Researcher: How can an antibody cover a surface where greasy side chains mingle with charges and backbone groups needing hydrogen bonds? That is the problem posed by this site on Micromonospora NrdH-redoxin.

Target: MITKLFTFGYGQTCPFTGRKLDDHYATITAATEAECTALMVNLFGAGWAFPYDTPEAAGVDRFGLTEHLRLTVGPAADASREAP

Starting Fv: VH: QVQLPESGPRLVKPSETLSLTCSVSGESISNEYQIWTWIRQHPGKGLEWIGNILGSGRTFYSPSLKTRLTISIDTSKNQFYLRLNSATAADTAVYYCARRGFSATSEEDHYVLEVVWGQGTTVTVSS VL: DIVMTQSPLSLPVTPGEPASISCRSSQSLLNSNGVDLLDWYLQKPGQSPQLLIYLISYRASGVPDRFSGSGSGTYFTLKISRVEAEDVGVYYCMQLYGFKLTFGQGTKVEIK

Predicted starting complex, target first:
Amino acid sequence: MITKLFTFGYGQTCPFTGRKLDDHYATITAATEAECTALMVNLFGAGWAFPYDTPEAAGVDRFGLTEHLRLTVGPAADASREAP
Amino acid sequence: QVQLPESGPRLVKPSETLSLTCSVSGESISNEYQIWTWIRQHPGKGLEWIGNILGSGRTFYSPSLKTRLTISIDTSKNQFYLRLNSATAADTAVYYCARRGFSATSEEDHYVLEVVWGQGTTVTVSS
Amino acid sequence: DIVMTQSPLSLPVTPGEPASISCRSSQSLLNSNGVDLLDWYLQKPGQSPQLLIYLISYRASGVPDRFSGSGSGTYFTLKISRVEAEDVGVYYCMQLYGFKLTFGQGTKVEIK
């Protein structure tokens, strides 16, 4: 499982709730980095700024960022992964 | 168990407004990160996307229907709606509502992608 | 606008044999955001559609491992390694981009 953090940057509004996301980030855990990015795009489209590997790299504590979403999406119990 | 029964008049006269209701049970329509969708299927044809609405009220419409189309949501009734103005015989179809989004599992913070479809309702546009 | 084109439109199959369905988009999905957002659905006779595959290759819950998805760019494939009688119906690819959905025209799979 791989965990990625995604900052929203400035001027972004959550399409589902209408919340302003200027000082927010999302944490997504999935089987691969590509899957984490795909899930972020599935939820927010292009409405985010940068991916990071760790909270430290994203500056969570340094900039006082608030977690908007924490999502773990794994394969189903009987599913197999198909890598390209 | 999420269920999405469609309801509304099954016969619509030409030039009138086609109006349908999707009643959501087993989940709040304002739950985060779900896409609430209308899709139709003409007799003997494939699936055609009509439009989406999110819990915030944001809408996304098929370009071919956009000028006649209104999709709305009522979170207090846990329902979302389809209105298609100026109906013609070409609007005769089975209409589905659907939900595409993440559903929580028994594990904390763990989700799976689920798509739930209504059973479909046939709407006929004729005099 | 993105157009999704499926091939073949009709696919007679013999149980126990493999089957393959292709889907081509009019635009590269990778160039839009670097991520492929493609689902496969099955509509069995007399039923509402059901999700088989999401994000090109991920099986939905309860979908047998004889179903597999692959592809990138403009070309995507659904494979059934050994067709069973319960696999009959119409298969659709669907692209989700910017909260807009585009379906392929469908591939009817039937026993021969």

Modeller: Every structure and outcome here is computed, not measured. Numbering is sequential along each chain. Antibody residues are marked heavy or light, and the rest are the target's.

Researcher: What about light Y54G/F99I? Light Tyr54 grazes Val73, and light Phe99 rests against Pro15, Phe16 and Leu43.

Modeller: By the model, this is less likely to bind than the start. Light Gly54 has no steady contact, and light Ile99 misses Leu43. Smaller side chains may cover this hydrophobic surface less well.

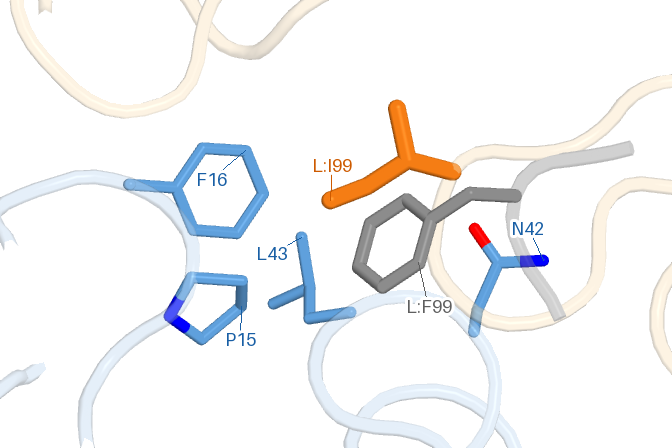
Light F99I near Pro15, Phe16 and Leu43, with the old side chain gray, the new orange and target residues blue. The close-ups each come from a single predicted structure, whose polar contacts are dashed; the text follows the consensus of the predictions, so the two can differ.

Researcher: And heavy S56T/R100I/D109L/H110I? Heavy Ser56 hydrogen-bonds to the Pro15 and Phe16 backbone, heavy Arg100 to Asn42, heavy Asp109 to Thr72 and heavy His110 to Gly74.

Modeller: Binding is predicted to be less likely. Heavy Leu109 adds a backbone bond to Arg70, but the bonds to Phe16, Asn42 and Gly74 disappear, perhaps outweighing it.

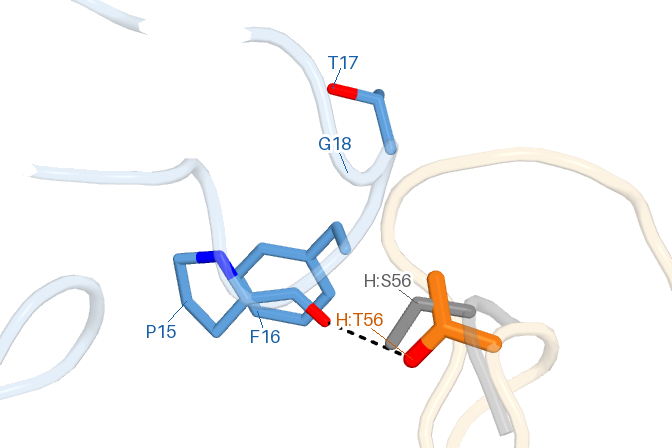
Heavy S56T beside target Pro15, Phe16 and Thr17.

Researcher: Heavy S56T/R100I/F102M/H110I repeats three of those mutations and replaces heavy Phe102, which touches Leu39, Leu43, Leu71 and Val73. What happens?

Modeller: It is far less likely to bind, and the model cannot place it reliably. Losing the aromatic ring may hurt, though that change is not isolated. The start remains the current lead.

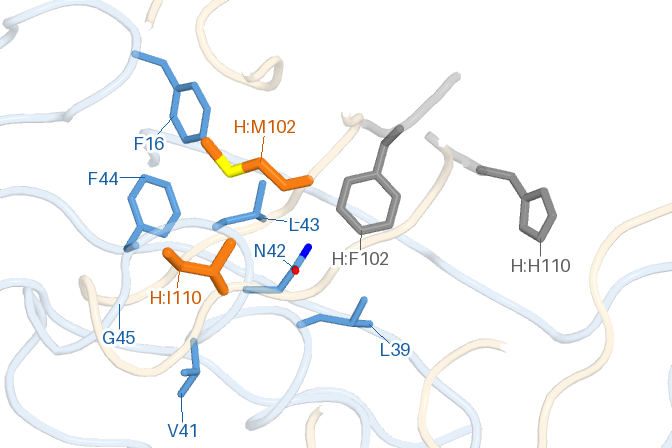
Heavy F102M/H110I overlaid on the earlier pose, with target Phe16, Leu39 and Leu43.

Researcher: How about heavy E108T/D109L/V112N with light G98R? Only heavy Asp109 has steady contacts, with Arg70 and Thr72.

Modeller: The model finds this more likely to bind, making it the current lead. In a shifted pose, heavy Leu109 meets Leu69 and Leu71 and pairs its backbone with Arg70 and Thr72. Heavy Thr108 touches Arg70, heavy Asn112 reaches Gly74 and Pro75, and light Arg98 meets Gly45 while its backbone bonds to Asn42. Fuller pairing along the target strand may help, but no mutation earns sole credit.

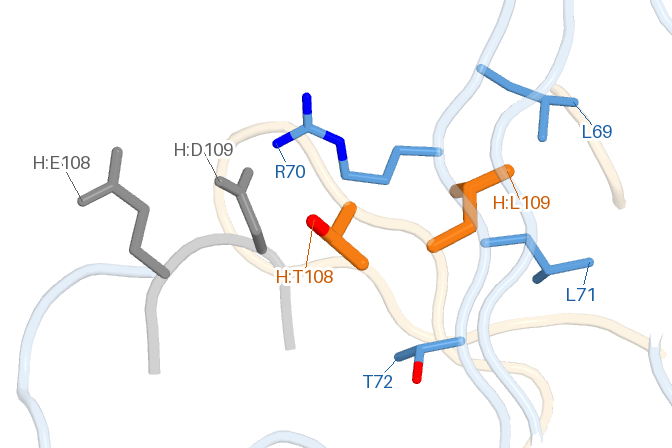
Heavy D109L/E108T along target Leu69 to Thr72, with the old binder overlaid on the new pose.

Researcher: From there, heavy F102M/L109P with light Y58F/Y97F? Heavy Phe102 touches Leu43 and Leu71, heavy Leu109 pairs with the strand, light Tyr58 hydrogen-bonds to Glu35, and light Tyr97 grazes Val41 and Asn42.

Modeller: Binding becomes far less likely in the model. Heavy Met102 touches Leu39 and Leu71, but heavy Pro109 loses the pairing and light Phe58 the Glu35 bond. Proline lacks a backbone NH and phenylalanine a hydroxyl, plausibly explaining those losses.

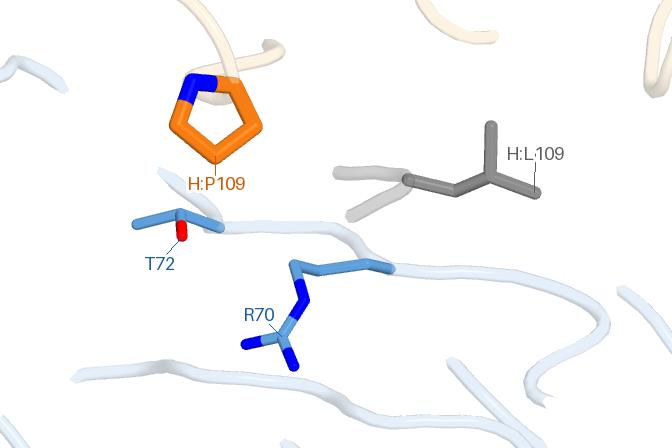
Heavy L109P by target Arg70 and Thr72, with the old binder overlaid on the new pose.

Researcher: And heavy S56Y/T108V/N112S with light Y54W? Heavy Ser56 bonds to Pro15 and Phe16, heavy Thr108 touches Arg70, heavy Asn112 meets Gly74 and Pro75, and light Tyr54 grazes Gly74.

Modeller: Far less likely to bind, by the model. Light Trp54 reaches Leu39 and Asn42, but heavy Val108 and heavy Ser112 lose their partners. Heavy Tyr56 lies against the Phe16 loop without serine's hydrogen bonds, suggesting bulk is a poor substitute.

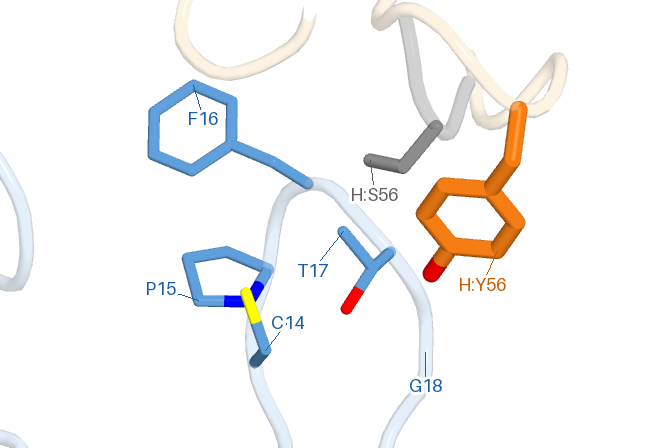
Heavy S56Y beside the target loop from Cys14 to Gly18.

Researcher: What of heavy N112T with light Y54N, changing those same neighbours of Gly74?

Modeller: The prediction is that it is less likely to bind. Heavy Thr112 bonds to the Pro75 backbone and light Asn54 to Asn42, in a different pose. These contacts do not explain the decline.

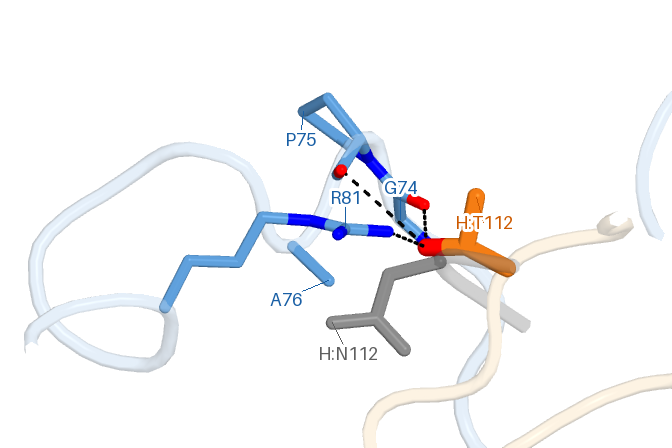
Heavy N112T near target Gly74, Pro75 and Ala76.

Researcher: Consider heavy E32D/S56T/S106P/H110I. Heavy Glu32 touches Thr17, heavy Ser56 bonds to that loop, heavy Ser106 has no steady partner, and heavy His110 meets Thr72 and Ala76.

Modeller: That makes predicted binding less likely. Heavy Asp32 keeps Thr17 and heavy Pro106 stays unengaged, but heavy Thr56 loses the Phe16 backbone bond and heavy Ile110 only skims the strand. Branching near the backbone may fit these two positions poorly.

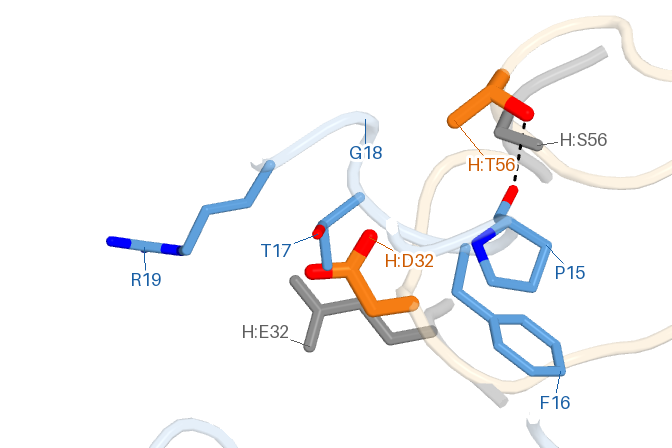
Heavy S56T/E32D beside target Pro15, Phe16 and Thr17.

Researcher: And heavy A104F/S106G/E107D with light Y97L? Heavy Ser106 is unengaged, while heavy Ala104 grazes Pro84, heavy Glu107 Arg70, and light Tyr97 Val41 and Asn42.

Modeller: The model judges it less likely to bind. No replacement gains a firm contact, and light Leu30 and light Val35 lose contacts with the target helix, so the cost may be indirect.

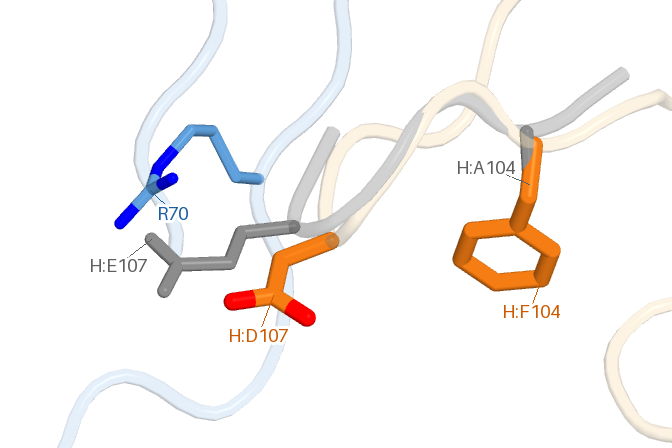
Heavy E107D/A104F with target Arg70.

Researcher: What about heavy G55S with light L96D? The old residues just brush Phe16 and Asn42, respectively.

Modeller: This variant is more likely to bind, by the model, and becomes the current lead. Heavy Ser55 hydrogen-bonds to the Phe16 backbone, while light Asp96 still only brushes Asn42. A small polar side chain plausibly suits that loop, although the mutations come together and other contacts change too.

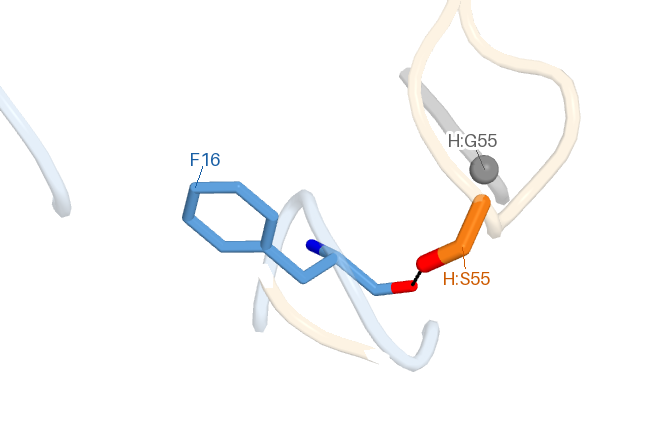
Heavy G55S beside target Phe16.

Researcher: From there, heavy Y111H with light N33S/V35L/Y97D? Heavy Tyr111 touches Leu39, Leu71 and Val73 and pairs with Thr72. Light Val35 meets Ala34, Glu35 and Ala38, light Asn33 grazes Ala34, and light Tyr97 grazes Asn42.

Modeller: Modelled binding is far less likely, with no dependable pose. Smaller, more polar histidine may suit that hydrophobic patch poorly, but the light mutations could also be responsible.

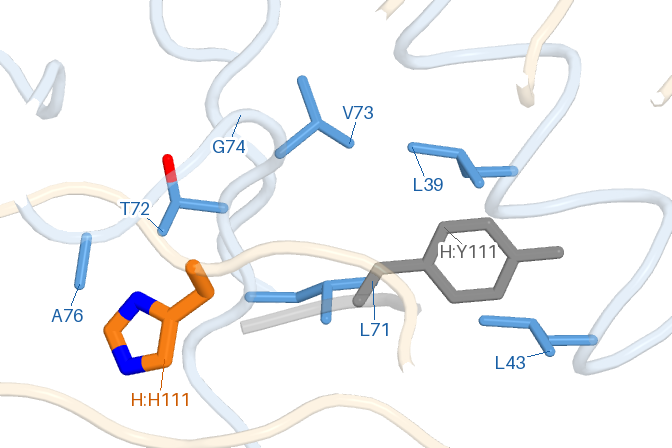
Heavy Y111H overlaid on the earlier pose, near target Leu39, Leu71 and Val73.

Researcher: And heavy R58K/L113R? Heavy Arg58 grazes Pro15, and heavy Leu113 rests on Pro75.

Modeller: It is about as likely to bind, by the model, so the current lead stays. Heavy Lys58 still grazes Pro15, and heavy Arg113 leaves Pro75. That contact may be dispensable, or offset by gains along the strand.

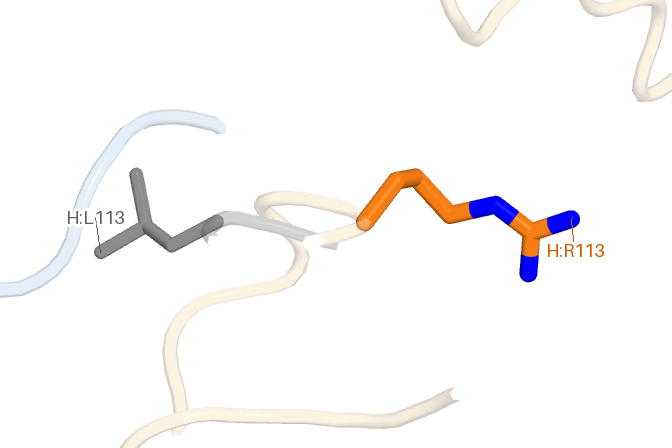
Heavy L113R, with the old binder overlaid on the new pose and no target residue close enough to draw.

Researcher: Suppose heavy R58K comes with light L30T/L37V/Y58L? Light Leu30 grazes Val41, and light Leu37 touches Ala38 and Asn42. Light Tyr58 touches Val73 and bonds to Glu35 and the Ala31 backbone.

Modeller: Then the model calls binding less likely. Heavy Lys58 settles against Pro15, but light Thr30 is unengaged, light Val37 loses Ala38, and light Leu58 merely brushes Val73. Losing tyrosine's hydrogen bonds probably contributes.

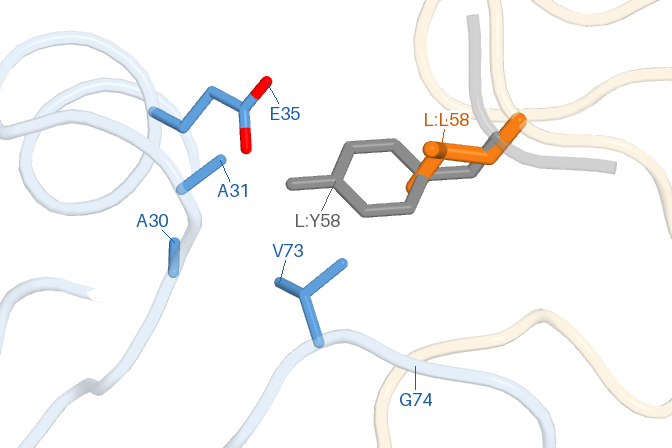
Light Y58L near target Ala31, Glu35 and Val73.

Researcher: How does heavy H110F/L113Y fare? Heavy His110 touches Thr72 and Ala76, and heavy Leu113 touches Pro75.

Modeller: It is predicted to be far less likely to bind. Heavy Phe110 lies along Thr72 to Gly74, heavy Tyr113 only grazes Asn42, and heavy Thr108 leaves the strand as the pose shifts. The larger rings may displace the heavy CDR3 loop.

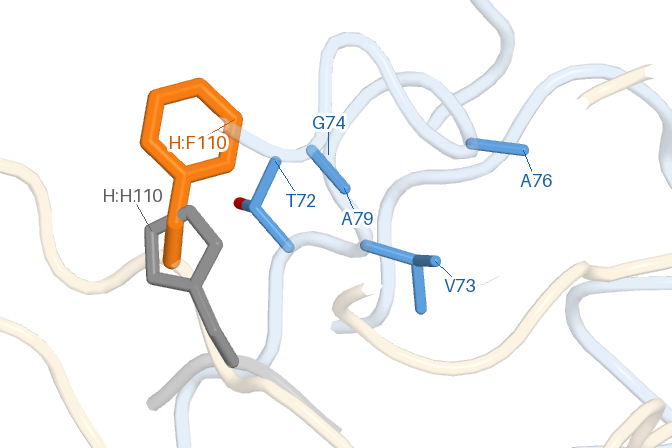
Heavy H110F near target Thr72, Val73, Gly74 and Ala76.

Researcher: And heavy H110I with light D36S/L37P/Y97D? That histidine touches Thr72 and Ala76, light Asp36 is unengaged, light Leu37 meets Ala38 and Asn42, and light Tyr97 grazes Asn42.

Modeller: By the model, this is far less likely to bind. Heavy Ile110 only skims the strand, light Pro37 meets Val41, and heavy Ser56 loses its Phe16 backbone bond. The shifted pose seems to spread the disruption across both chains.

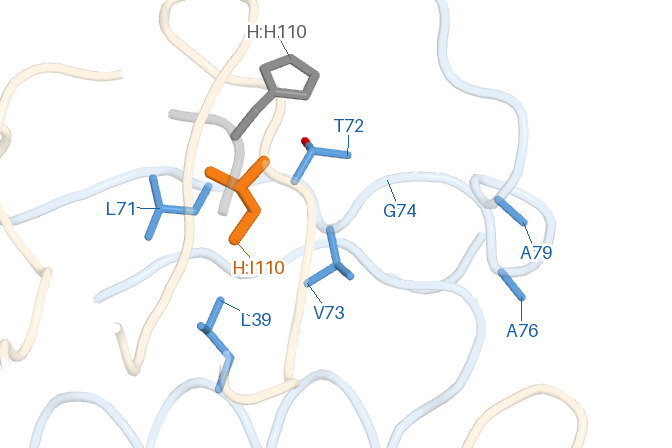
Heavy H110I near target Leu71 to Gly74 and Ala76.

Researcher: Which design is best overall?

Modeller: The one carrying heavy G55S/E108T/D109L/V112N and light L96D/G98R. The model finds it far more likely to bind than the start, with moderate confidence in the interface.

Final Fv: VH: QVQLPESGPRLVKPSETLSLTCSVSGESISNEYQIWTWIRQHPGKGLEWIGNILSSGRTFYSPSLKTRLTISIDTSKNQFYLRLNSATAADTAVYYCARRGFSATSETLHYNLEVVWGQGTTVTVSS VL: DIVMTQSPLSLPVTPGEPASISCRSSQSLLNSNGVDLLDWYLQKPGQSPQLLIYLISYRASGVPDRFSGSGSGTYFTLKISRVEAEDVGVYYCMQDYRFKLTFGQGTKVEIK

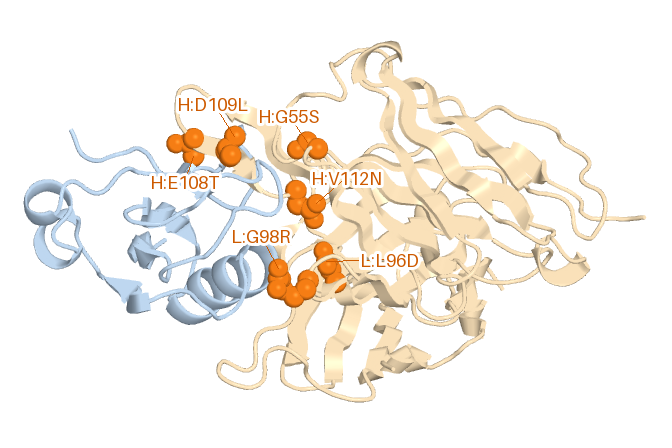
The final complex, with the target pale blue, the binder pale orange and side chains changed from the start as orange spheres.

Researcher: What does this target want from a binder?

Modeller: The predictions favor backbone hydrogen bonds flanked by hydrophobic cover, though grouped mutations make each preference an inference. Heavy Leu109 and heavy Tyr111 pair with the Arg70 to Thr72 strand, supported by heavy Thr108 and heavy His110. The aromatic rings of heavy Phe102, heavy Tyr111 and light Phe99 cover the surface around Phe16, Leu39, Leu43 and Leu71. Small polar serines at heavy 55 and 56 suit the Phe16 loop, light Tyr58 offers Glu35 a hydroxyl, and light Arg98 bonds to Asn42.

They disfavor variants with proline at heavy 109, larger residues at heavy 56, isoleucine or phenylalanine at heavy 110, or replacements for those aromatics or light Tyr54.